Target, a bacterial transcriptional regulator: MKKCSEQSLTDLGTRVRRARLAKGYSQDDFAERCGLHRTYIGSIERGERNFTVLNLIKIAKALDTSVGDLFGDKTSSDQE

Starting binder, a nanobody: QVQLVESGGGLVQAGGSLRLSCVVSGSTSSAIAYGWYRQAPGKQRELVAAIAKGGMIDYVDSVKGRFTISKDNAKKTVYLQMNSLKPEDTADYFCNLLLYRGGYRDVWGQGTQVTVSS

Computed backbone of the complex, before any changes:
Amino acid sequence: MKKCSEQSLTDLGTRVRRARLAKGYSQDDFAERCGLHRTYIGSIERGERNFTVLNLIKIAKALDTSVGDLFGDKTSSDQE
Amino acid sequence: QVQLVESGGGLVQAGGSLRLSCVVSGSTSSAIAYGWYRQAPGKQRELVAAIAKGGMIDYVDSVKGRFTISKDNAKKTVYLQMNSLKPEDTADYFCNLLLYRGGYRDVWGQGTQVTVSS
């Protein structure tokens, strides 16, 4: 059993948080735009909850981006 | 092309203050947010503070009221003023830049060590 995604979840959550800040959205406003509960958004941004695919799509849409763009391309190889 | 260089870390007694600096070289035209992260031994790297290009600022709860993030656009420098330091703040502190150009990308500095003695 690997925990290879634990840091990745935290990193993605903080990316969502910073992307939200860059849009000028409060956490409450962002939750409304996503159609998700603000508690869920808070948990996601803190890396405390795994994303479902459907919720990730809602988050990406609220950020005016795609799921692929939200993950971004890795700047280094996966081996790191 | 973008590089981040942190400075200002060191040893400080509990209750003391430090100011970290992060000098950004290269183009910042794609930059959307600047941040400071920290990582203690054996722990995950965690966001400490972020400042968006538009000026919105956010902090994690454990540092609110004690830490202040700011930036100087002319000097291309991001600061973290750390007051009322606690031993729990001991960590490597990393500057981060979030870019958006055909996708989100993070750029990291090398880190600067902060050690708070009791």

The site is mostly helical. The target's Arg18 is surrounded by the binder's Ala33, Tyr37, Asn96, Leu98 and Asp106, while its Arg15 and Arg17 form salt bridges with the binder's Asp106 and Asp58, respectively. The binder's CDR2 loop covers the target's Leu21 and Ala22, and CDR3 reaches the target's Thr65, Asp69 and Leu70.

All structures and binding changes here are computed predictions, not experimental observations. Numbering is sequential along each chain and follows no antibody scheme. Each mutant carries replacements in the binder and is built on the running best, initially the starting design.

## Mutant 1: positions 98 and 105

With Leu98 to Trp and Arg105 to Asn, predicted binding is greatly reduced. In the running best, Leu98 rests against the target's Arg18, while Arg105 only grazes its Arg15 and Asp73. The mutant cannot be placed reliably, so its contacts are unknown. Tryptophan may be too bulky beside Arg18.

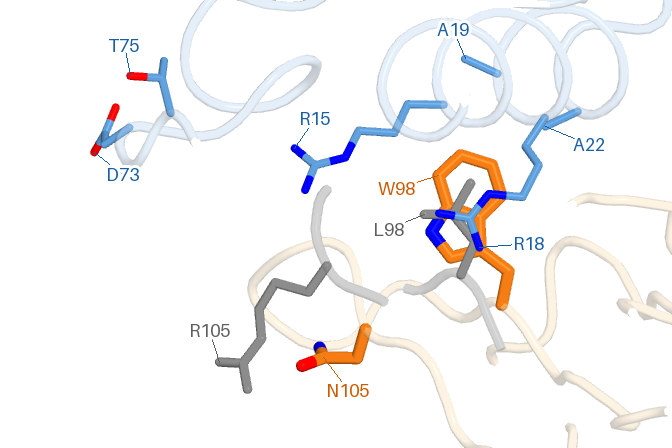
Leu98 to Trp and Arg105 to Asn near the target's Arg15, Arg18 and Asp73, with old side chains gray, new ones orange and target residues blue. In every panel, a dashed line is a polar contact in that particular model; only those that persist from model to model count as bonds in the text.

## Mutant 2: positions 98 and 103

The mutant with Leu98 to Phe and Gly103 to Gln is predicted to bind less strongly than the running best. No dependable bound structure emerges. A rigid ring may fit the target's Arg18 less well than leucine does, or glutamine may disturb the loop beside the target's Asp69.

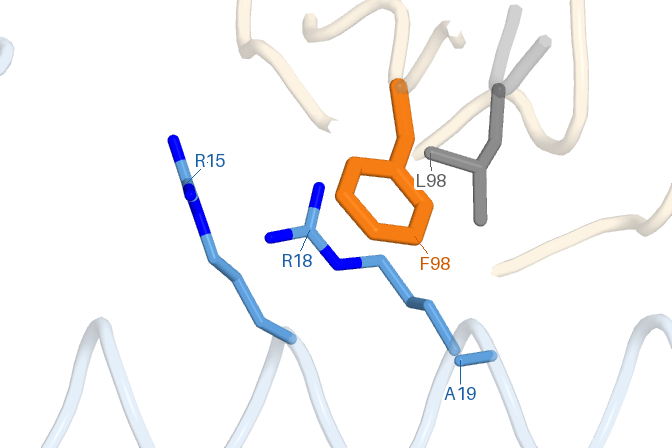
Leu98 to Phe beside the target's Arg15, Arg18 and Ala19.

## Mutant 3: positions 53 and 56

Should the binder carry Lys53 to Arg and Met56 to Asn, its affinity is expected to rise. Position 53 makes no lasting target contact with either side chain. Met56 lies against the target's Leu21 and Gly24, whereas Asn56 stays against Leu21 and hydrogen-bonds to its backbone. A short amide suits exposed backbone near a helix end, which may explain the gain, although neither replacement is tested alone. Both are carried forward.

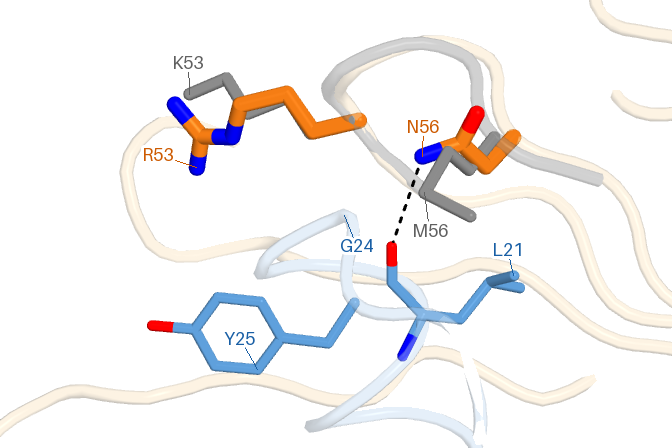
Met56 to Asn and Lys53 to Arg, with the target's Leu21, Gly24 and Tyr25.

## Mutant 4: positions 50 and 104

Modelling suggests that Ala50 to Asn with Tyr104 to Arg severely hinders recognition of the target. Ala50 sits at the edge of the target's Arg18 and Leu21. Tyr104 nestles against the target's Arg15, Ala19 and Leu70, and shares a backbone hydrogen bond with its Asp69. The mutant's placement is uncertain, but arginine would bring positive charge to a partly nonpolar patch beside Arg15.

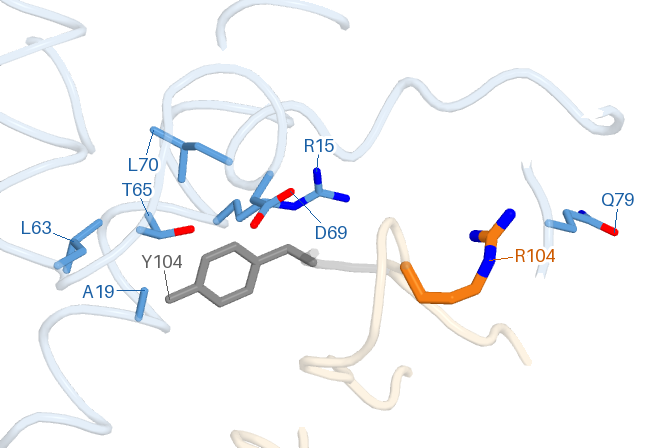
Tyr104 to Arg, laid onto the earlier pose, near the target's Arg15, Ala19 and Leu70.

## Mutant 5: positions 56 and 103

Asn56 to Gln with Gly103 to Pro: probably a neutral change, by prediction. Gln56 still touches the target's Leu21 but loses the hydrogen bond to its backbone. Pro103 settles against the target's Asp69 and Gly72, where glycine offers little contact. The loss and gain may cancel, and the running best stands.

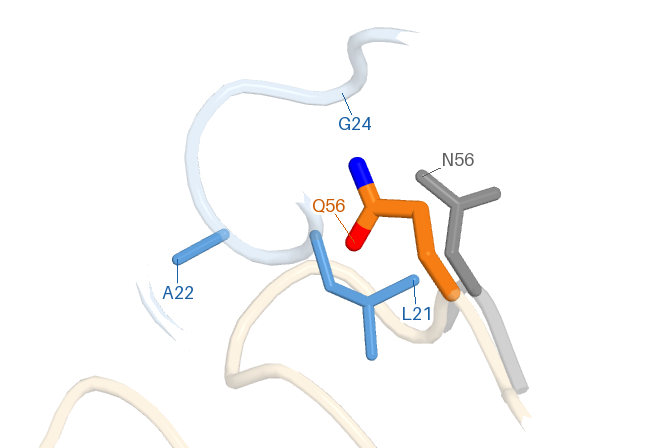
Asn56 to Gln beside the target's Leu21, Ala22 and Gly24.

## Mutant 6: positions 96 and 98

After Asn96 to Arg and Leu98 to Thr, computed binding is sharply reduced. Both original residues hold the target's Arg18, Asn96 by a hydrogen bond and Leu98 by nonpolar contact. The mutant yields no trustworthy complex. Arg96 could repel Arg18, and the shorter threonine would probably cover less of it.

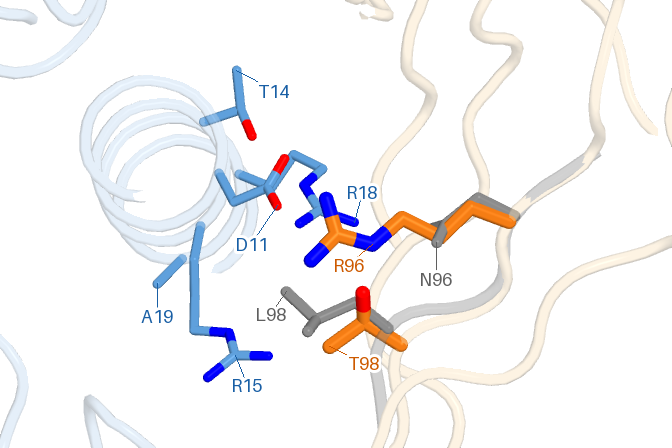
Asn96 to Arg and Leu98 to Thr, laid onto the earlier pose, near the target's Thr14, Arg15 and Arg18.

## Mutant 7: positions 33 and 102

The mutant with Ala33 to Ser and Gly102 to Arg is predicted to bind far more strongly than the running best. Ala33 only brushes the target's Arg18 in that design, but Ser33 sits against it and hydrogen-bonds to it through both side chain and backbone. Position 102 stays peripheral, keeping a faint contact with the target's Asp69 and losing one with its Lys74.

Elsewhere, the binder's Leu47 gains contact with Arg18, its Tyr37 loses a hydrogen bond to the target's Thr14, and its Ala52 and Asn56 no longer press against the target's Leu21. A small hydroxyl that engages Arg18 without crowding it is a plausible explanation, though the two replacements are not separated. Both join the running best.

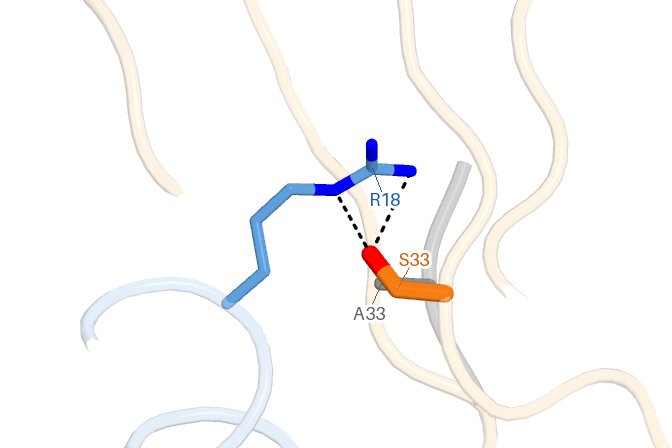
Ala33 to Ser beside the target's Arg18.

## Mutant 8: positions 35 and 104

Should the binder carry Gly35 to Asp and Tyr104 to Gln, its affinity is expected to fall steeply. Gly35 borders the target's Arg18, and Tyr104 now has backbone hydrogen bonds to the target's Asp69 and Asp73. The new contacts cannot be established. Aspartate may lack room despite its complementary charge, and glutamine has no ring to lay against the target's Arg15, Ala19 and Leu70.

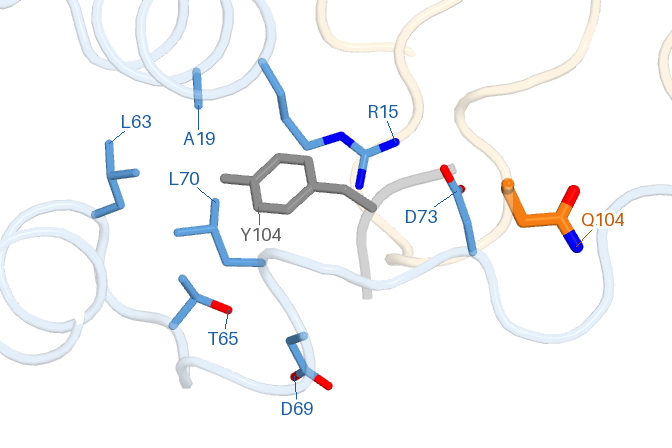
Tyr104 to Gln, laid onto the earlier pose, near the target's Arg15, Ala19, Asp69 and Leu70.

## Mutant 9: positions 96 and 103

The model suggests that Asn96 to Tyr with Gly103 to Arg strongly hinders recognition. It finds no convincing bound arrangement. Tyrosine is probably too long to reproduce the hydrogen bond from Asn96 to the target's Arg18. Gly103 only skims the target's Asp69 and Gly72, and arginine's effect there is unclear.

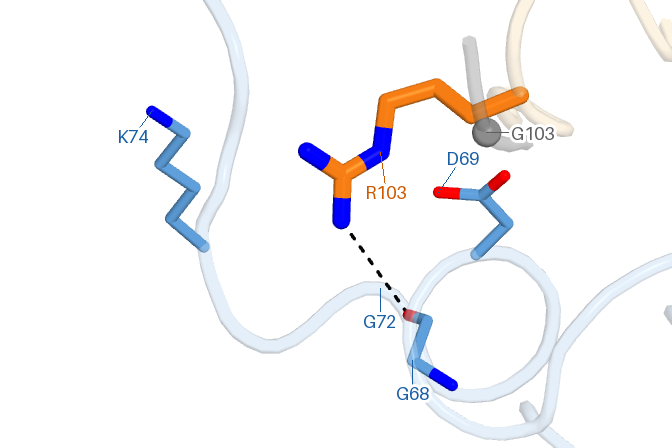
Gly103 to Arg near the target's Asp69, Gly72 and Lys74.

## Mutant 10: positions 32 and 35

Ile32 to Val with Gly35 to Val: a much worse binder, as modelled. With no reliable complex to inspect, two causes seem possible. Shortening Ile32 may weaken its contact with the target's Ala22, and a branched side chain at 35 may crowd the target's Arg18.

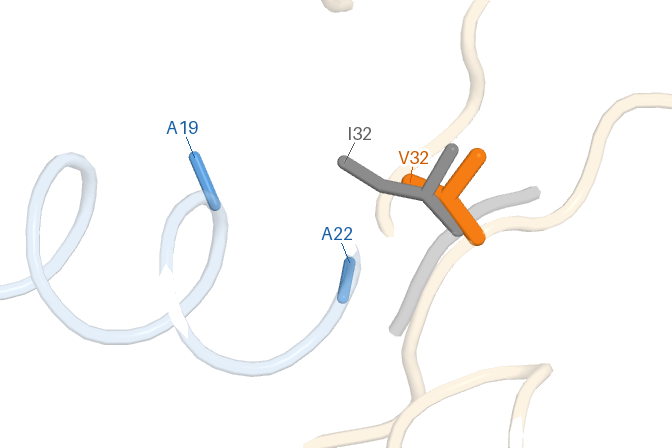
Ile32 to Val, laid onto the earlier pose, beside the target's Ala19 and Ala22.

## Mutant 11: positions 102 and 104

After Arg102 to Tyr and Tyr104 to Lys, predicted binding is greatly reduced. Neither new residue holds a steady contact, so the ring contacts and backbone bonds of Tyr104 are gone. The binder shifts, losing the bond from Tyr100 to the target's Thr65 and the salt bridge from Asp106 to its Arg18. New contacts from the binder's Ile32, Ala50 and Leu98 apparently do not compensate. Lysine may be repelled by the target's Arg15.

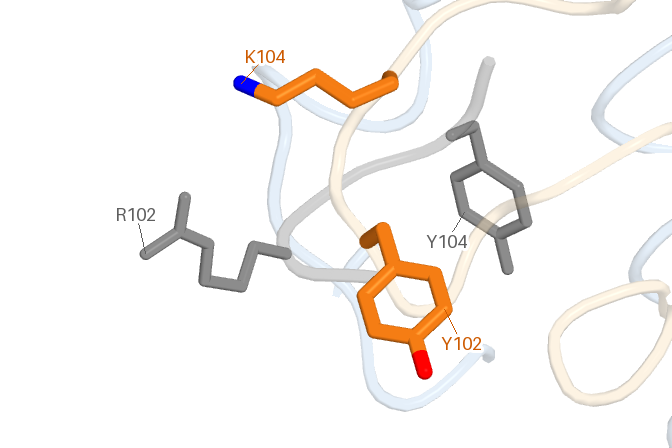
Tyr104 to Lys and Arg102 to Tyr, with the old binder laid onto the new pose.

## Mutant 12: positions 98 and 104

The mutant with Leu98 to Ile and Tyr104 to Lys is computed to bind far less strongly than the running best. Its position on the target is unresolved. Lysine again removes the ring beside the target's Arg15, Ala19 and Leu70, so this result cannot show whether isoleucine is tolerated against the target's Arg18.

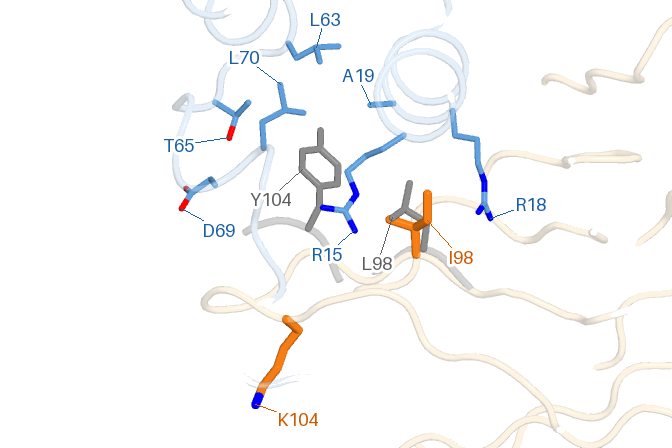
Tyr104 to Lys and Leu98 to Ile, laid onto the earlier pose, near the target's Arg15, Arg18 and Leu70.

## Mutant 13: positions 34 and 100

Should the binder carry Tyr34 to Phe and Tyr100 to Gln, its affinity is expected to hold about steady. Either ring at 34 only grazes the target's Arg18. Gln100 gives up tyrosine's hydrogen bonds to the target's Thr65 and Asp69, while Leu98 gains contact with the target's Arg15. Those bonds may be worth little because water can replace them, or the new contact may offset them. Neither replacement is kept.

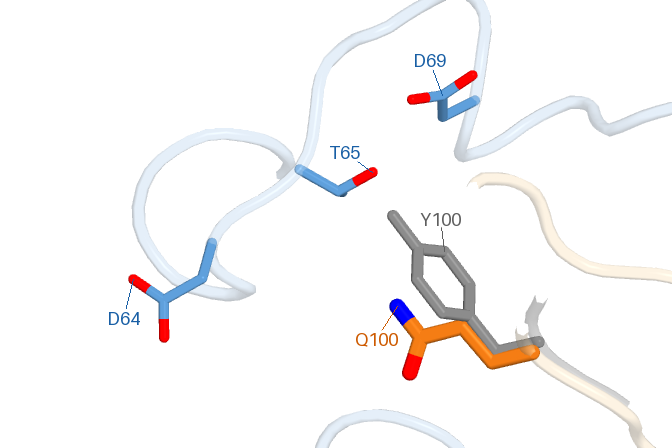
Tyr100 to Gln near the target's Asp64, Thr65 and Asp69.

## Mutant 14: positions 33 and 102

Modelling suggests that Ser33 to Glu with Arg102 to Gly badly hinders recognition. The mutant has no well-defined bound position. Although glutamate complements the target's Arg18 in charge, it may be too long for the space where serine bonds. Arg102 has only a faint contact with the target's Asp69, but its loss could also matter.

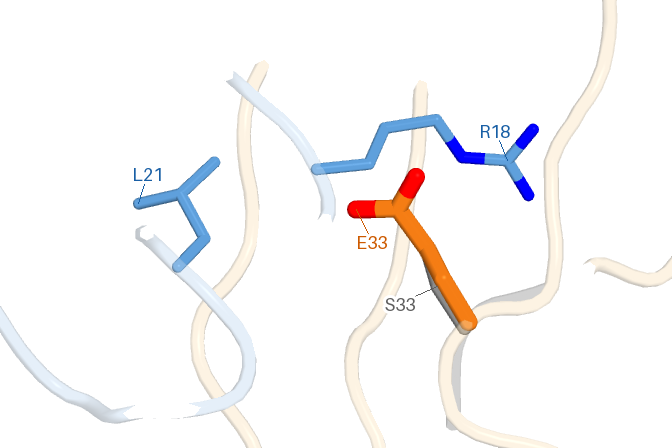
Ser33 to Glu, laid onto the earlier pose, beside the target's Arg18 and Leu21.

## Mutant 15: positions 104 and 106

Tyr104 to Phe with Asp106 to Tyr: a far worse binder, by prediction. Phe104 keeps the ring contacts and adds one with the target's Thr65, but loses the backbone bonds to its Asp69 and Asp73. Tyr106 makes only glancing contacts, forfeiting salt bridges to the target's Arg15 and Arg18 and a backbone bond to Asp73. The lost charge pairing is the likelier cause, and a new bond from Tyr100 to the backbone of the target's Asp64 does not make up for it.

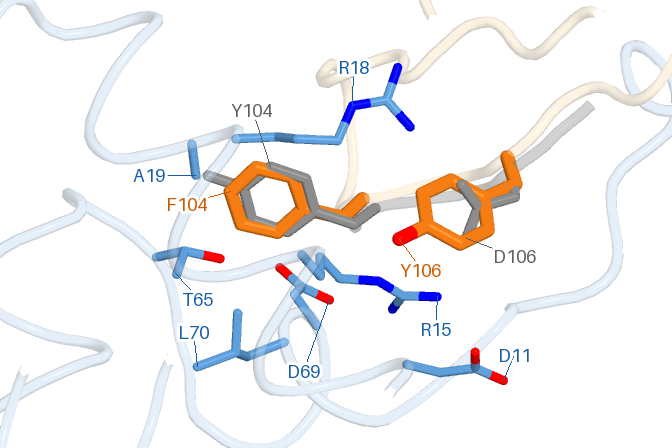
Tyr104 to Phe and Asp106 to Tyr near the target's Arg15, Arg18, Asp69 and Leu70.

## Mutant 16: positions 33 and 99

After Ser33 to Leu and Leu99 to Tyr, modelled binding is much reduced. No credible complex results. Leucine is bulkier than serine and has no hydroxyl for the target's Arg18. Leu99 has no stable target contact, so any effect of tyrosine there may come through loop shape.

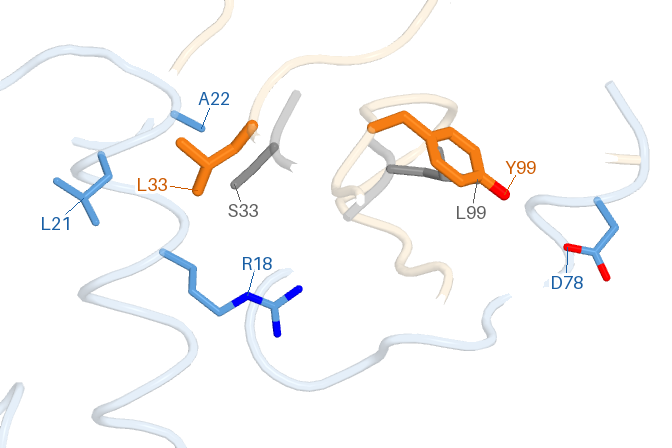
Ser33 to Leu and Leu99 to Tyr, with the target's Arg18, Leu21 and Ala22.

## Mutant 17: positions 98 and 103

The mutant with Leu98 to Lys and Gly103 to Asn is predicted to bind far more weakly than the running best. Its contacts are uncertain, but lysine would put a like charge where leucine lines the target's Arg18. Asparagine might also alter the loop beside the target's Asp69 and Gly72.

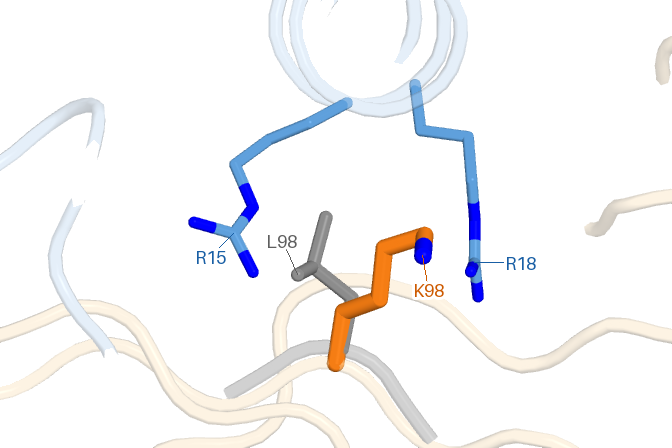
Leu98 to Lys, laid onto the earlier pose, beside the target's Arg15 and Arg18.

## Mutant 18: positions 33 and 97

Should the binder carry Ser33 to Glu and Leu97 to Asp, its affinity is expected to drop sharply. The binder cannot be positioned with confidence. Glutamate may again disrupt serine's close fit to the target's Arg18. Leu97 hardly reaches that arginine, and a charge there could unsettle the base of CDR3.

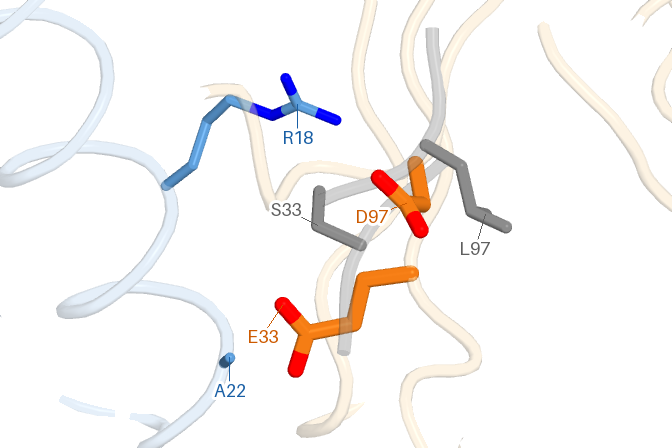
Ser33 to Glu and Leu97 to Asp, laid onto the earlier pose, near the target's Arg18 and Ala22.

## Mutant 19: positions 35 and 50

The model suggests that Gly35 to Trp with Ala50 to Tyr severely hinders recognition. Both small residues lie just within reach of the target's Arg18. The mutant gives no dependable structure, but two large rings could fill the space that arginine needs.

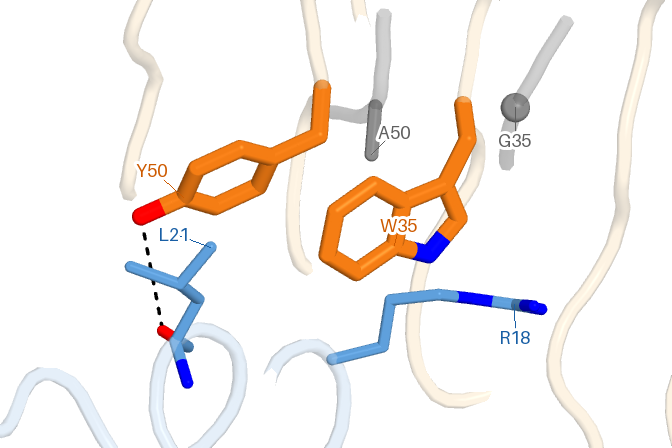
Gly35 to Trp and Ala50 to Tyr beside the target's Arg18 and Leu21.

## What the target wants

The overall best is mutant 7, which carries Ala33 to Ser, Lys53 to Arg, Met56 to Asn and Gly102 to Arg. It is predicted to bind far better than the start, with moderate confidence in the modelled interface.

Final binder: QVQLVESGGGLVQAGGSLRLSCVVSGSTSSAISYGWYRQAPGKQRELVAAIARGGNIDYVDSVKGRFTISKDNAKKTVYLQMNSLKPEDTADYFCNLLLYRRGYRDVWGQGTQVTVSS

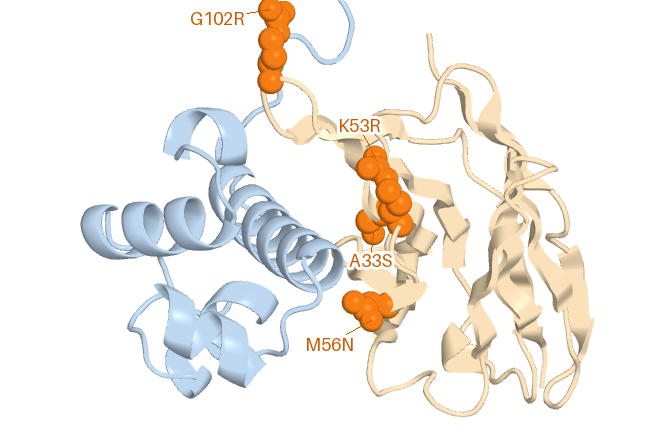
The final complex, with the target pale blue, the binder pale orange and the side chains that differ from the start as orange spheres.

The predictions favor a close-fitting pocket around the target's Arg18. On the binder, this means hydrogen-bond partners at Ser33, Tyr37 and Asn96, aliphatic walls at Leu47 and Leu98, and small residues at 35 and 50. They also favor acids at 106, pairing with the target's Arg15 and Arg18, and at 58, pairing with its Arg17. An aromatic ring at 104 covers the target's Arg15, Ala19 and Leu70. Ile32 and Ala52 give nonpolar contact with the target's Ala22, and a short amide at 56 suits the backbone of its Leu21.

Binder positions 34 and 100 appear more forgiving. Because every mutant pairs two replacements, single-position lessons remain inferences. Within that limit, the predictions disfavor positive charge at 96, 98 or 104, loss of the acid at 106, and larger side chains around the target's Arg18, even acidic ones.